The starting design was an 89-residue minibinder that laid its first and third helices against a putative MarR family transcriptional regulator from Gordonia. Structures and binding effects described here were all computed, and none was measured.

Target sequence, possibly one domain of the protein: MTDDNSEKIVHALRAVVVRLHLAASEFGQTTGLHPTDIRALILLLDDERGGRVSTPSDLAGRLGLNSASTTALLDRLEGSDFIRRNPHATDRRKVVVSITPHAVNVGQEFFGPTITRLTAALGDYSADETAAVARFLGDVDSIIG

Starting binder sequence: SSESDMSDEERERYRRFVKIYKSDAKFYLEEYADNNGYGDDDDDDDDDLNDLVSIINKILNAMEEALERGDADELIELMDILLYVMYMR

Structure prediction before any mutation:
């Protein structure tokens, strides 16, 4: 049975979360970004990868910020050339928020080597093992949710 | 215990971790106050903010004490608790 391994995996996940937070915080200190700025950039990257459009209102809701705090965050990110605000394609009163190439480049420079090493480590796994890991991480995402 | 004699490199690494978490907690509290409209309007109605500040400061103090003892396991556990308080509540 795998009960002992299950406990070890859940405990290891907690430690990994702490270490990932440290890495993100170090990135923020290096770039001058606030922790909430980094969360916003991650959400914007996810929207872009998923083919979704990001708006200030949607971002505010997902970050738990009021309107003034959201405006301050977007002003800060645009001032650092990490985002752009553009008119919506079919409704010029609506604003679309997107990640700039500068933000992608800075993020890749900082996190890229780690992502490459993790991807290479997964290359040692069988297809069944990789699928099981992906399923577990999906389950974690759903449970926390 | 034996962790109080950890290498200088290990102790410096954990000192850096504590410094990072203190900085993040300070920013979190400032943003929480701003986002929820806390200020000088009426200081007696800020019990929720005061409770949050008190809890976070207790965790940060415990982290400094664990760092002084070289107790890495307690530091990781306290950091996990701090993340829960800030982002998972």
């Amino acid at each position: 049975m795998t009960d002992d391994n299950s406990e070890k995996i859940v405990h290891a996940l907690r430690a990994v979360v702490v270490r990932l937070h440290l890495a993100a915080s170090e990135f923020g200190q290096t770039t001058g970004l606030h922790p909430t700025d980094i969360r916003a950039l991650i959400l914007l990257l996810d929207d872009e990868r998923g083919g979704r459009v990001s708006t200030p209102s949607d971002l505010a809701g997902r970050l738990g910020l009021n309107s003034a705090s959201t405006t301050a965050l977007l002003d800060r990110l645009e001032g650092s050339d990490f985002i752009r605000r553009n008119p919506h394609a079919t409704d010029r009163r609506k604003v679309v928020v997107s990640i700039t190439p500068h933000a992608v480049n800075v993020g890749q420079e900082f996190f890229g080597p780690t992502i490459t090493r993790l991807t290479a480590a997964l290359g040692d796994y069988s297809a069944d093992e990789t699928a099981a890991v992906a399923r577990f991480l999906g389950d974690v995402d759903s449970i926390i949710g | 215990s034996s962790e109080s004699d950890m290498s200088d490199e290990e102790r410096e690494r954990y000192r850096r971790f504590v410094k990072i978490y203190k900085s993040d907690a300070k920013f979190y509290l400032e943003e929480y106050a701003d986002n929820n409209g806390y200020g000088d309007d009426d200081d007696d109605d800020d019990d929720d903010l005061n409770d949050l500040v008190s809890i976070i400061n207790k965790i940060l103090n415990a982290m400094e004490e664990a760092l002084e003892r070289g107790d890495a396991d307690e530091l990781i556990e306290l950091m996990d608790i701090l993340l829960y308080v800030m982002y998972m509540r």

On the binder's first helix, F17, I20 and Y21 gathered around target L22, R16 formed a salt bridge with target E26, and D24 hydrogen-bonded to target H21 and S25. Farther along, binder F27, E31 and N35 reached the target stretches H34–T36 and G64–S69. The third helix covered target V18 and H21 with I76, M79, L83 and Y87, while its D80 paired with target R14. All mutations below were in the binder, and each candidate was built on and compared with the incumbent, the best design up to that point.

The first candidate, E31Y/L83T, came out behind the starting design in the prediction. E31 had hydrogen-bonded to target T36, and L83 had rested against target V18 and H21. The candidate could not be placed reliably, so its new contacts were unknown. Either a bulky ring at 31 or a smaller, polar side chain at 83 might have been responsible.

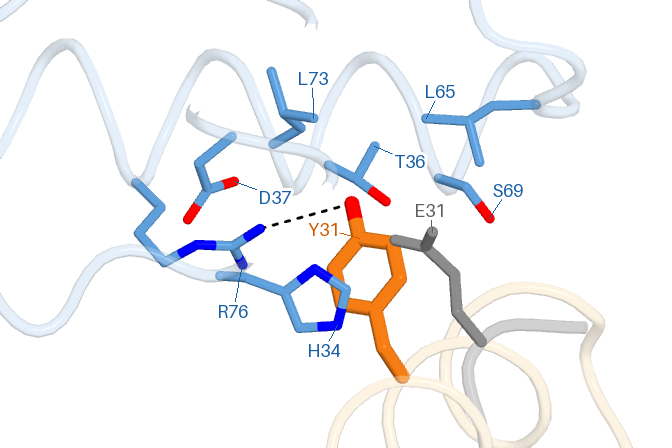
E31Y near target T36, L65 and S69, with the old side chain in gray, the new one in orange and target residues in blue. These views use one predicted model apiece and draw its polar contacts as dashes; a bond that most other predictions lack is treated as absent in the text.

F27Y finished level with the incumbent in the prediction and was not kept. Tyrosine preserved the ring's contact with target H34 and P35 and added a hydrogen bond to H34. An exposed hydrogen bond often gains little over one to water, which may be why it made no difference.

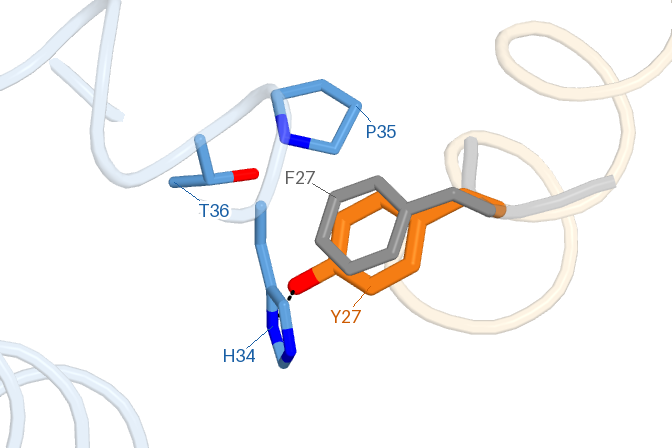
F27Y beside target H34, P35 and T36.

With F27V/N35T, the prediction put the candidate behind. The mutations removed the ring lying on target H34 and P35, along with the amide of a residue that had hydrogen-bonded to target S69 and the backbone of G64 and N66. No dependable binding mode emerged. Both replacements were short, β-branched residues that suit helices poorly, but their effects could not be separated.

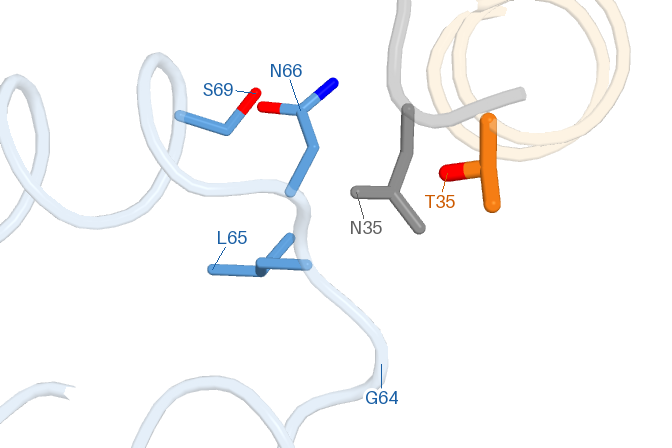
N35T beside target G64, L65, N66 and S69.

Y21L/S23R came out ahead in the prediction and became the incumbent. Binder Y21 had touched target V18, H21 and L22 and hydrogen-bonded to the V18 backbone, whereas leucine kept only the L22 contact. S23 had merely grazed target Q29, but arginine lay along it and reached the backbone of target L33 with a hydrogen bond. That added reach may have helped, as may a better fit of leucine, though neither mutation was tested alone.

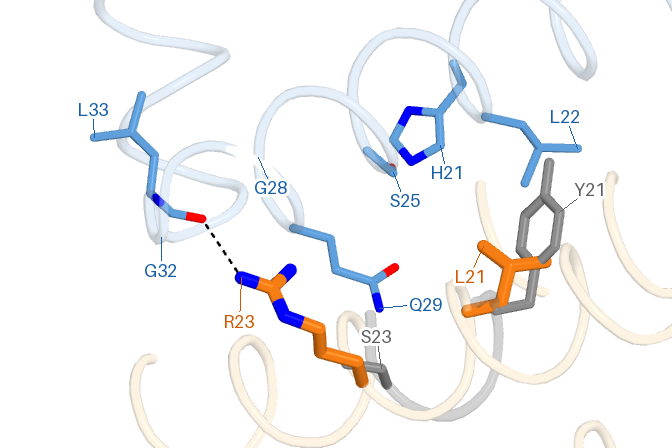
Y21L and S23R with target H21, L22, Q29 and L33.

R13S/E31R fell far behind in the prediction. Serine relieved the like-charge pairing of binder R13 with target R19, while arginine reversed the charge of E31, which had hydrogen-bonded to target T36 and leaned on L65. The binder's position became uncertain, so no new contacts could explain the loss or assign it to one mutation.

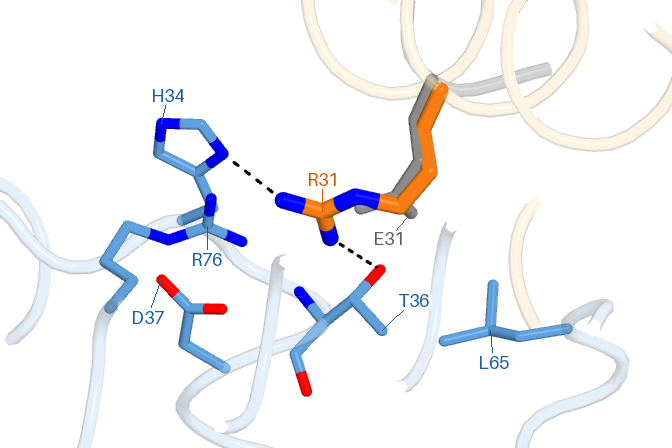
E31R near target H34, T36, D37, L65 and R76.

The prediction placed D80F/L83I far ahead, and both mutations were carried forward. On the third helix, the salt bridge from D80 to target R14 gave way to a phenyl ring pressed against R14 and V17. I83 met target V18 and H21, as leucine had. An arginine offers a long, partly nonpolar surface, and covering it along with a valine plausibly outweighed an exposed ion pair. The altered shape at 83 may also have contributed.

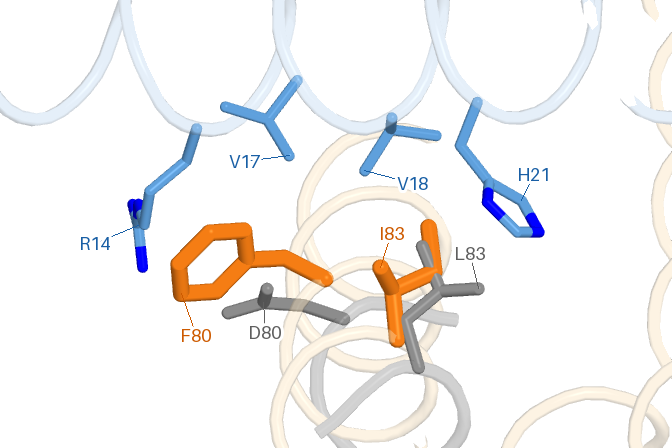
D80F and L83I against target R14, V17, V18 and H21.

R13F, made alone, came out behind in the prediction. It replaced the like-charge approach to target R19 with a ring resting on that residue. This apparent improvement in the contacts did not explain the outcome.

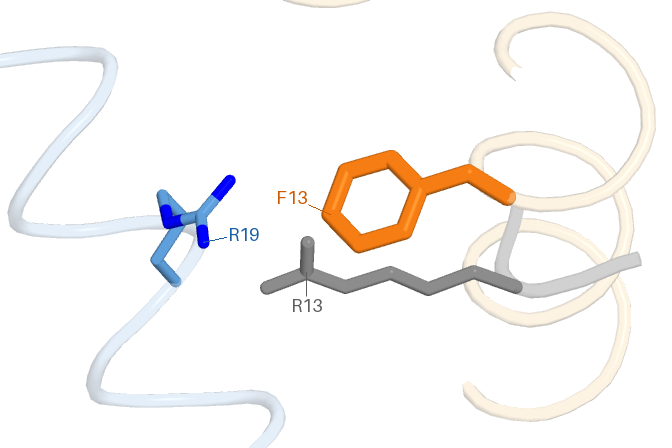
R13F beside target R19.

R13D/F27S trailed far behind in the prediction. Although opposite in charge to target R19, the aspartate found no lasting partner. Serine did not maintain the ring's contact with target H34 and P35, and binder E31 also stopped lying against target T36 and L65. Removing the ring may have loosened this end of the helix, although the change at 13 could have shared the blame.

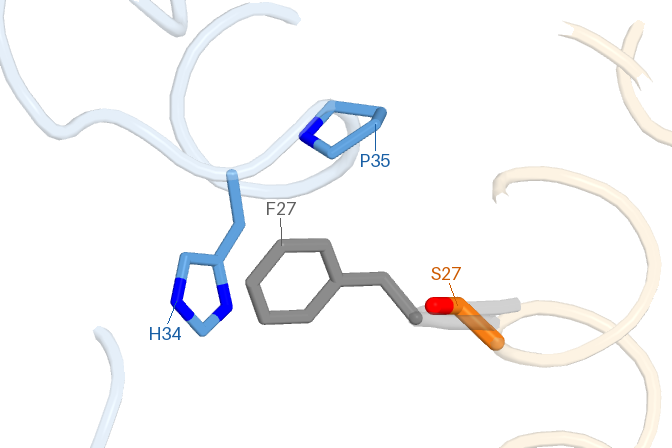
F27S beside target H34 and P35.

For E31M/N35S, the predicted result was again behind the incumbent. Methionine could not reproduce the hydrogen bond to target T36 and only brushed T36, L65 and S69. Serine still hydrogen-bonded to target N66 and S69 but lacked the asparagine's contacts with G64 and L65. Binder F27 also lost touch with target P35, suggesting that these neighboring helical turns supported one another.

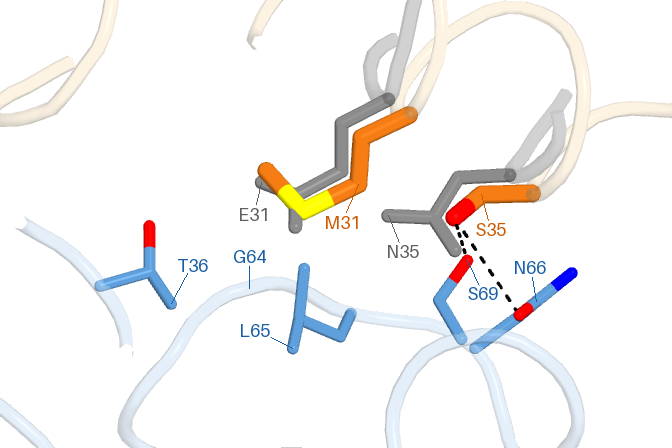
E31M and N35S with target T36, G64, L65, N66 and S69.

The single mutation I83A came out far behind in the prediction. Alanine still touched target H21 but no longer reached V18, and the hydrogen bond from binder D24 to target H21 disappeared. A large nonpolar side chain here probably both covered the valine and helped hold the histidine against its polar partner.

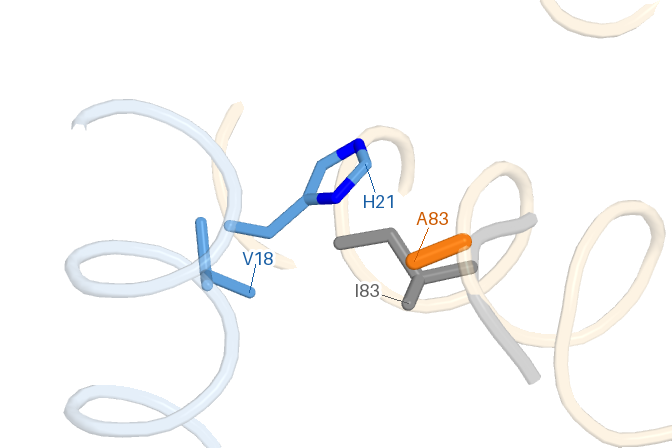
I83A facing target V18 and H21.

D24Y likewise landed far behind in the prediction. The aspartate had hydrogen-bonded to target H21 and S25 and touched P35, and with tyrosine there was no trustworthy placement of the binder. A large ring probably could neither fit this central site nor replace the carboxylate's bonds.

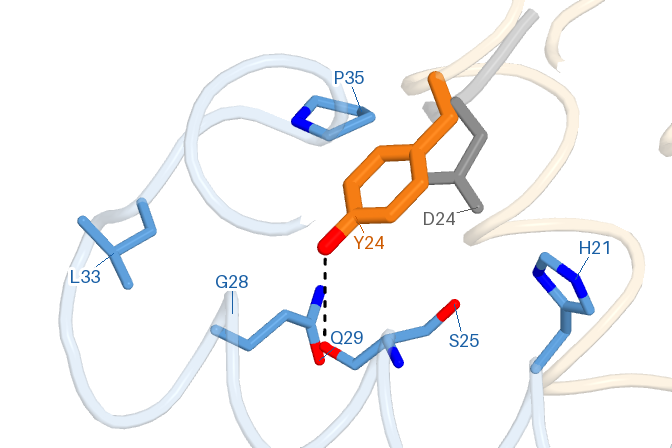
D24Y among target H21, S25, Q29 and P35.

R13K/F80L ended behind the incumbent in the prediction. Lysine left the like-charge pairing with target R19 in place. Leucine touched target R14 and V18 where phenylalanine had touched R14 and V17, and binder N35 gained a hydrogen bond to target N66. The broader ring may have covered this patch better, but the lysine's effect was not isolated.

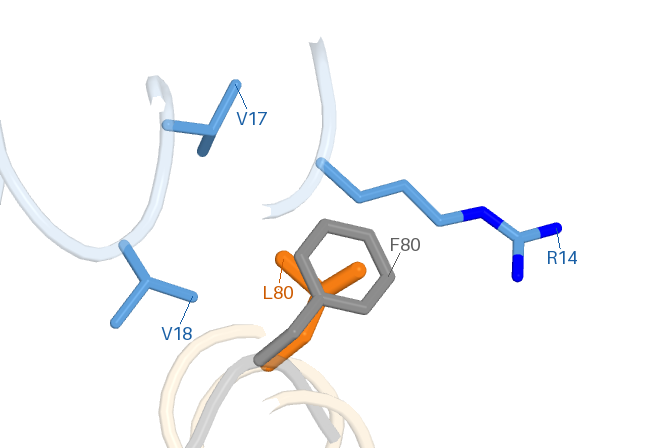
F80L against target R14, V17 and V18.

I20L moved ahead in the prediction and became the new incumbent. Isoleucine had contacted target L22, while leucine extended across L22, S25, E26 and Q29. The two residues are the same size, so the gain probably came from shape. Leucine branches farther from the backbone, which could let it lie along the target helix, and it also favors helix formation in the binder.

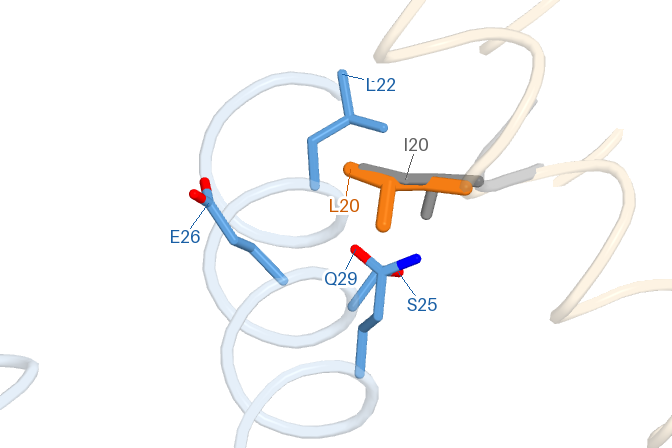
I20L along target L22, S25, E26 and Q29.

D45A left the prediction essentially unchanged and was not retained. The position lay on the binder's second helix, and neither residue made persistent contact with the target.

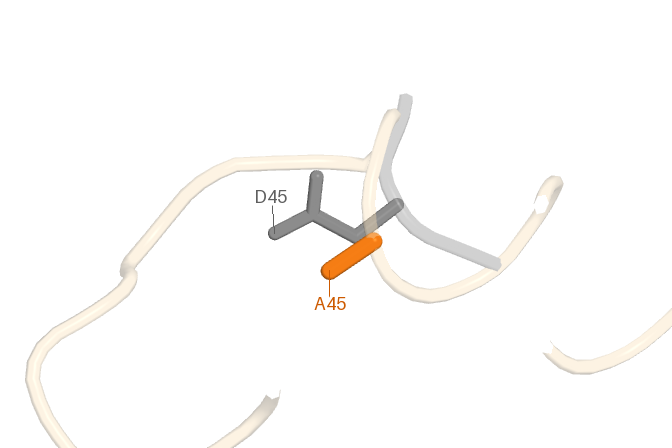
D45A, with no target residue close enough to be drawn.

F27Y/N61D drew level with the incumbent in the prediction and was set aside. Tyrosine rested on target H34 and P35 just as phenylalanine had, this time without the extra hydrogen bond. Position 61, on the second helix, had no stable target partner before or after.

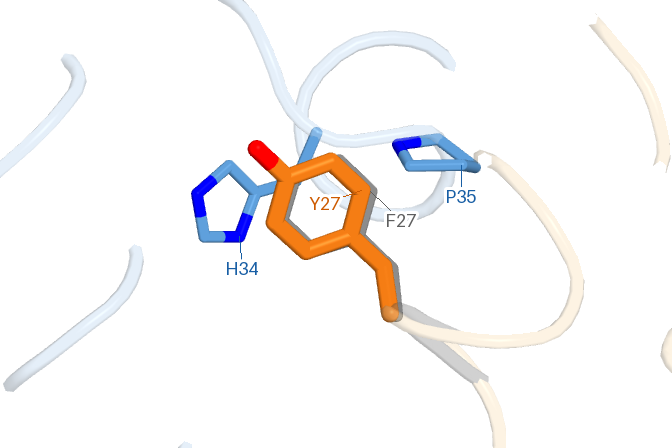
F27Y next to target H34 and P35.

In the prediction, L20E/Y87F came out far behind. Glutamate only skimmed target L22, S25 and Q29, where leucine had been well seated, and it brought a negative charge toward target E26. F87 kept the tyrosine's contacts with target H21 and P35 and added R39. Elsewhere, binder R23 lost its bond to the target L33 backbone, and binder F80 lost a contact it had by then made with target V18. The glutamate seemed the likelier cause, although the pair was not separated.

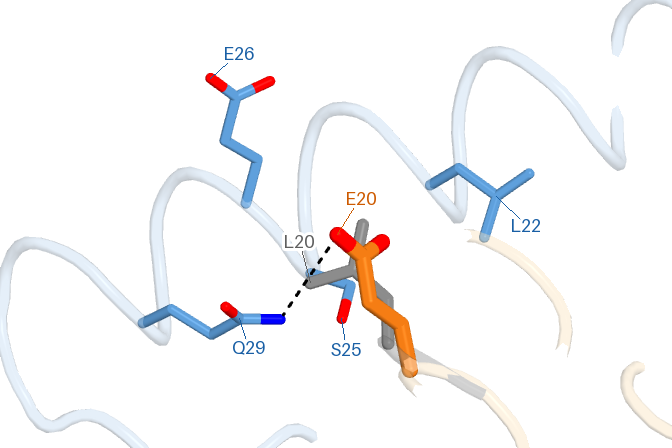
L20E beside target L22, S25, E26 and Q29.

F27Y/D34A came out neither ahead nor behind in the prediction, and the incumbent stood. The ring at 27 again lay on target H34 and P35, and alanine at binder position 34 was as marginal to target N66 and S69 as aspartate had been. A new contact between binder M88 and target I144 brought no evident benefit.

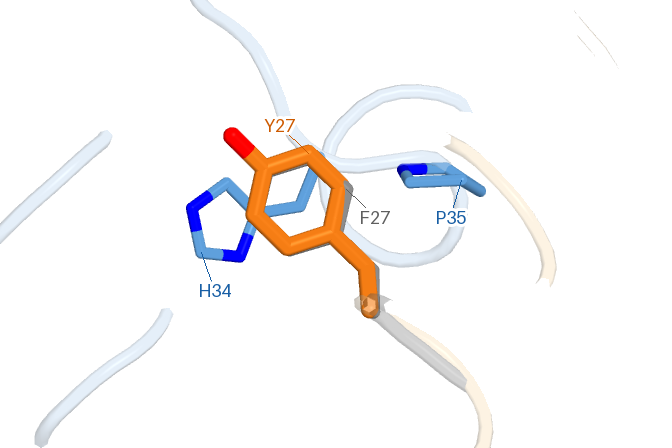
F27Y with target H34 and P35.

The best design overall therefore carried I20L/Y21L/S23R/D80F/L83I. It came out far ahead of the starting design in the prediction, with a confidently modelled interface.

Final binder sequence: SSESDMSDEERERYRRFVKLLKRDAKFYLEEYADNNGYGDDDDDDDDDLNDLVSIINKILNAMEEALERGDADELIELMFILIYVMYMR

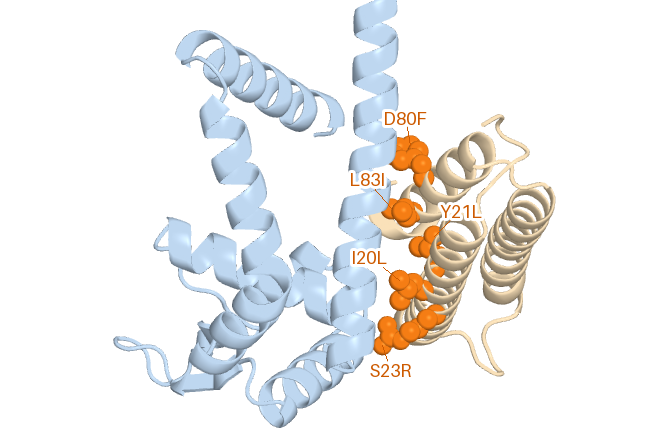
The final complex, with the target in pale blue, the binder in pale orange and the side chains that differ from the start as orange spheres.

Overall, the predictions favored nonpolar cover along the target helix from R14 to Q29. Around target L22, this meant leucine rather than isoleucine at binder position 20, alongside F17 and L21. Over target R14, V17, V18 and H21, it meant phenylalanine at 80 and a large aliphatic residue at 83, supported by I76, M79 and Y87. The favored polar contacts were binder D24 with target H21 and S25, R23 with the target backbone at G28 and L33, E31 with target T36, and N35 with target G64, N66 and S69. Position 27 accepted either phenylalanine or tyrosine against target H34 and P35.

The predictions argued most directly against bulk at binder position 24 and truncation at 83. Less certainly, because the mutations came in pairs, they disfavored an acid at 20, a small residue at 27, leucine at 80 and the replacements tried for E31 and N35. No candidate that altered binder R13 came out ahead, despite its closeness to target R19, and changes on the second helix offered no predicted gain.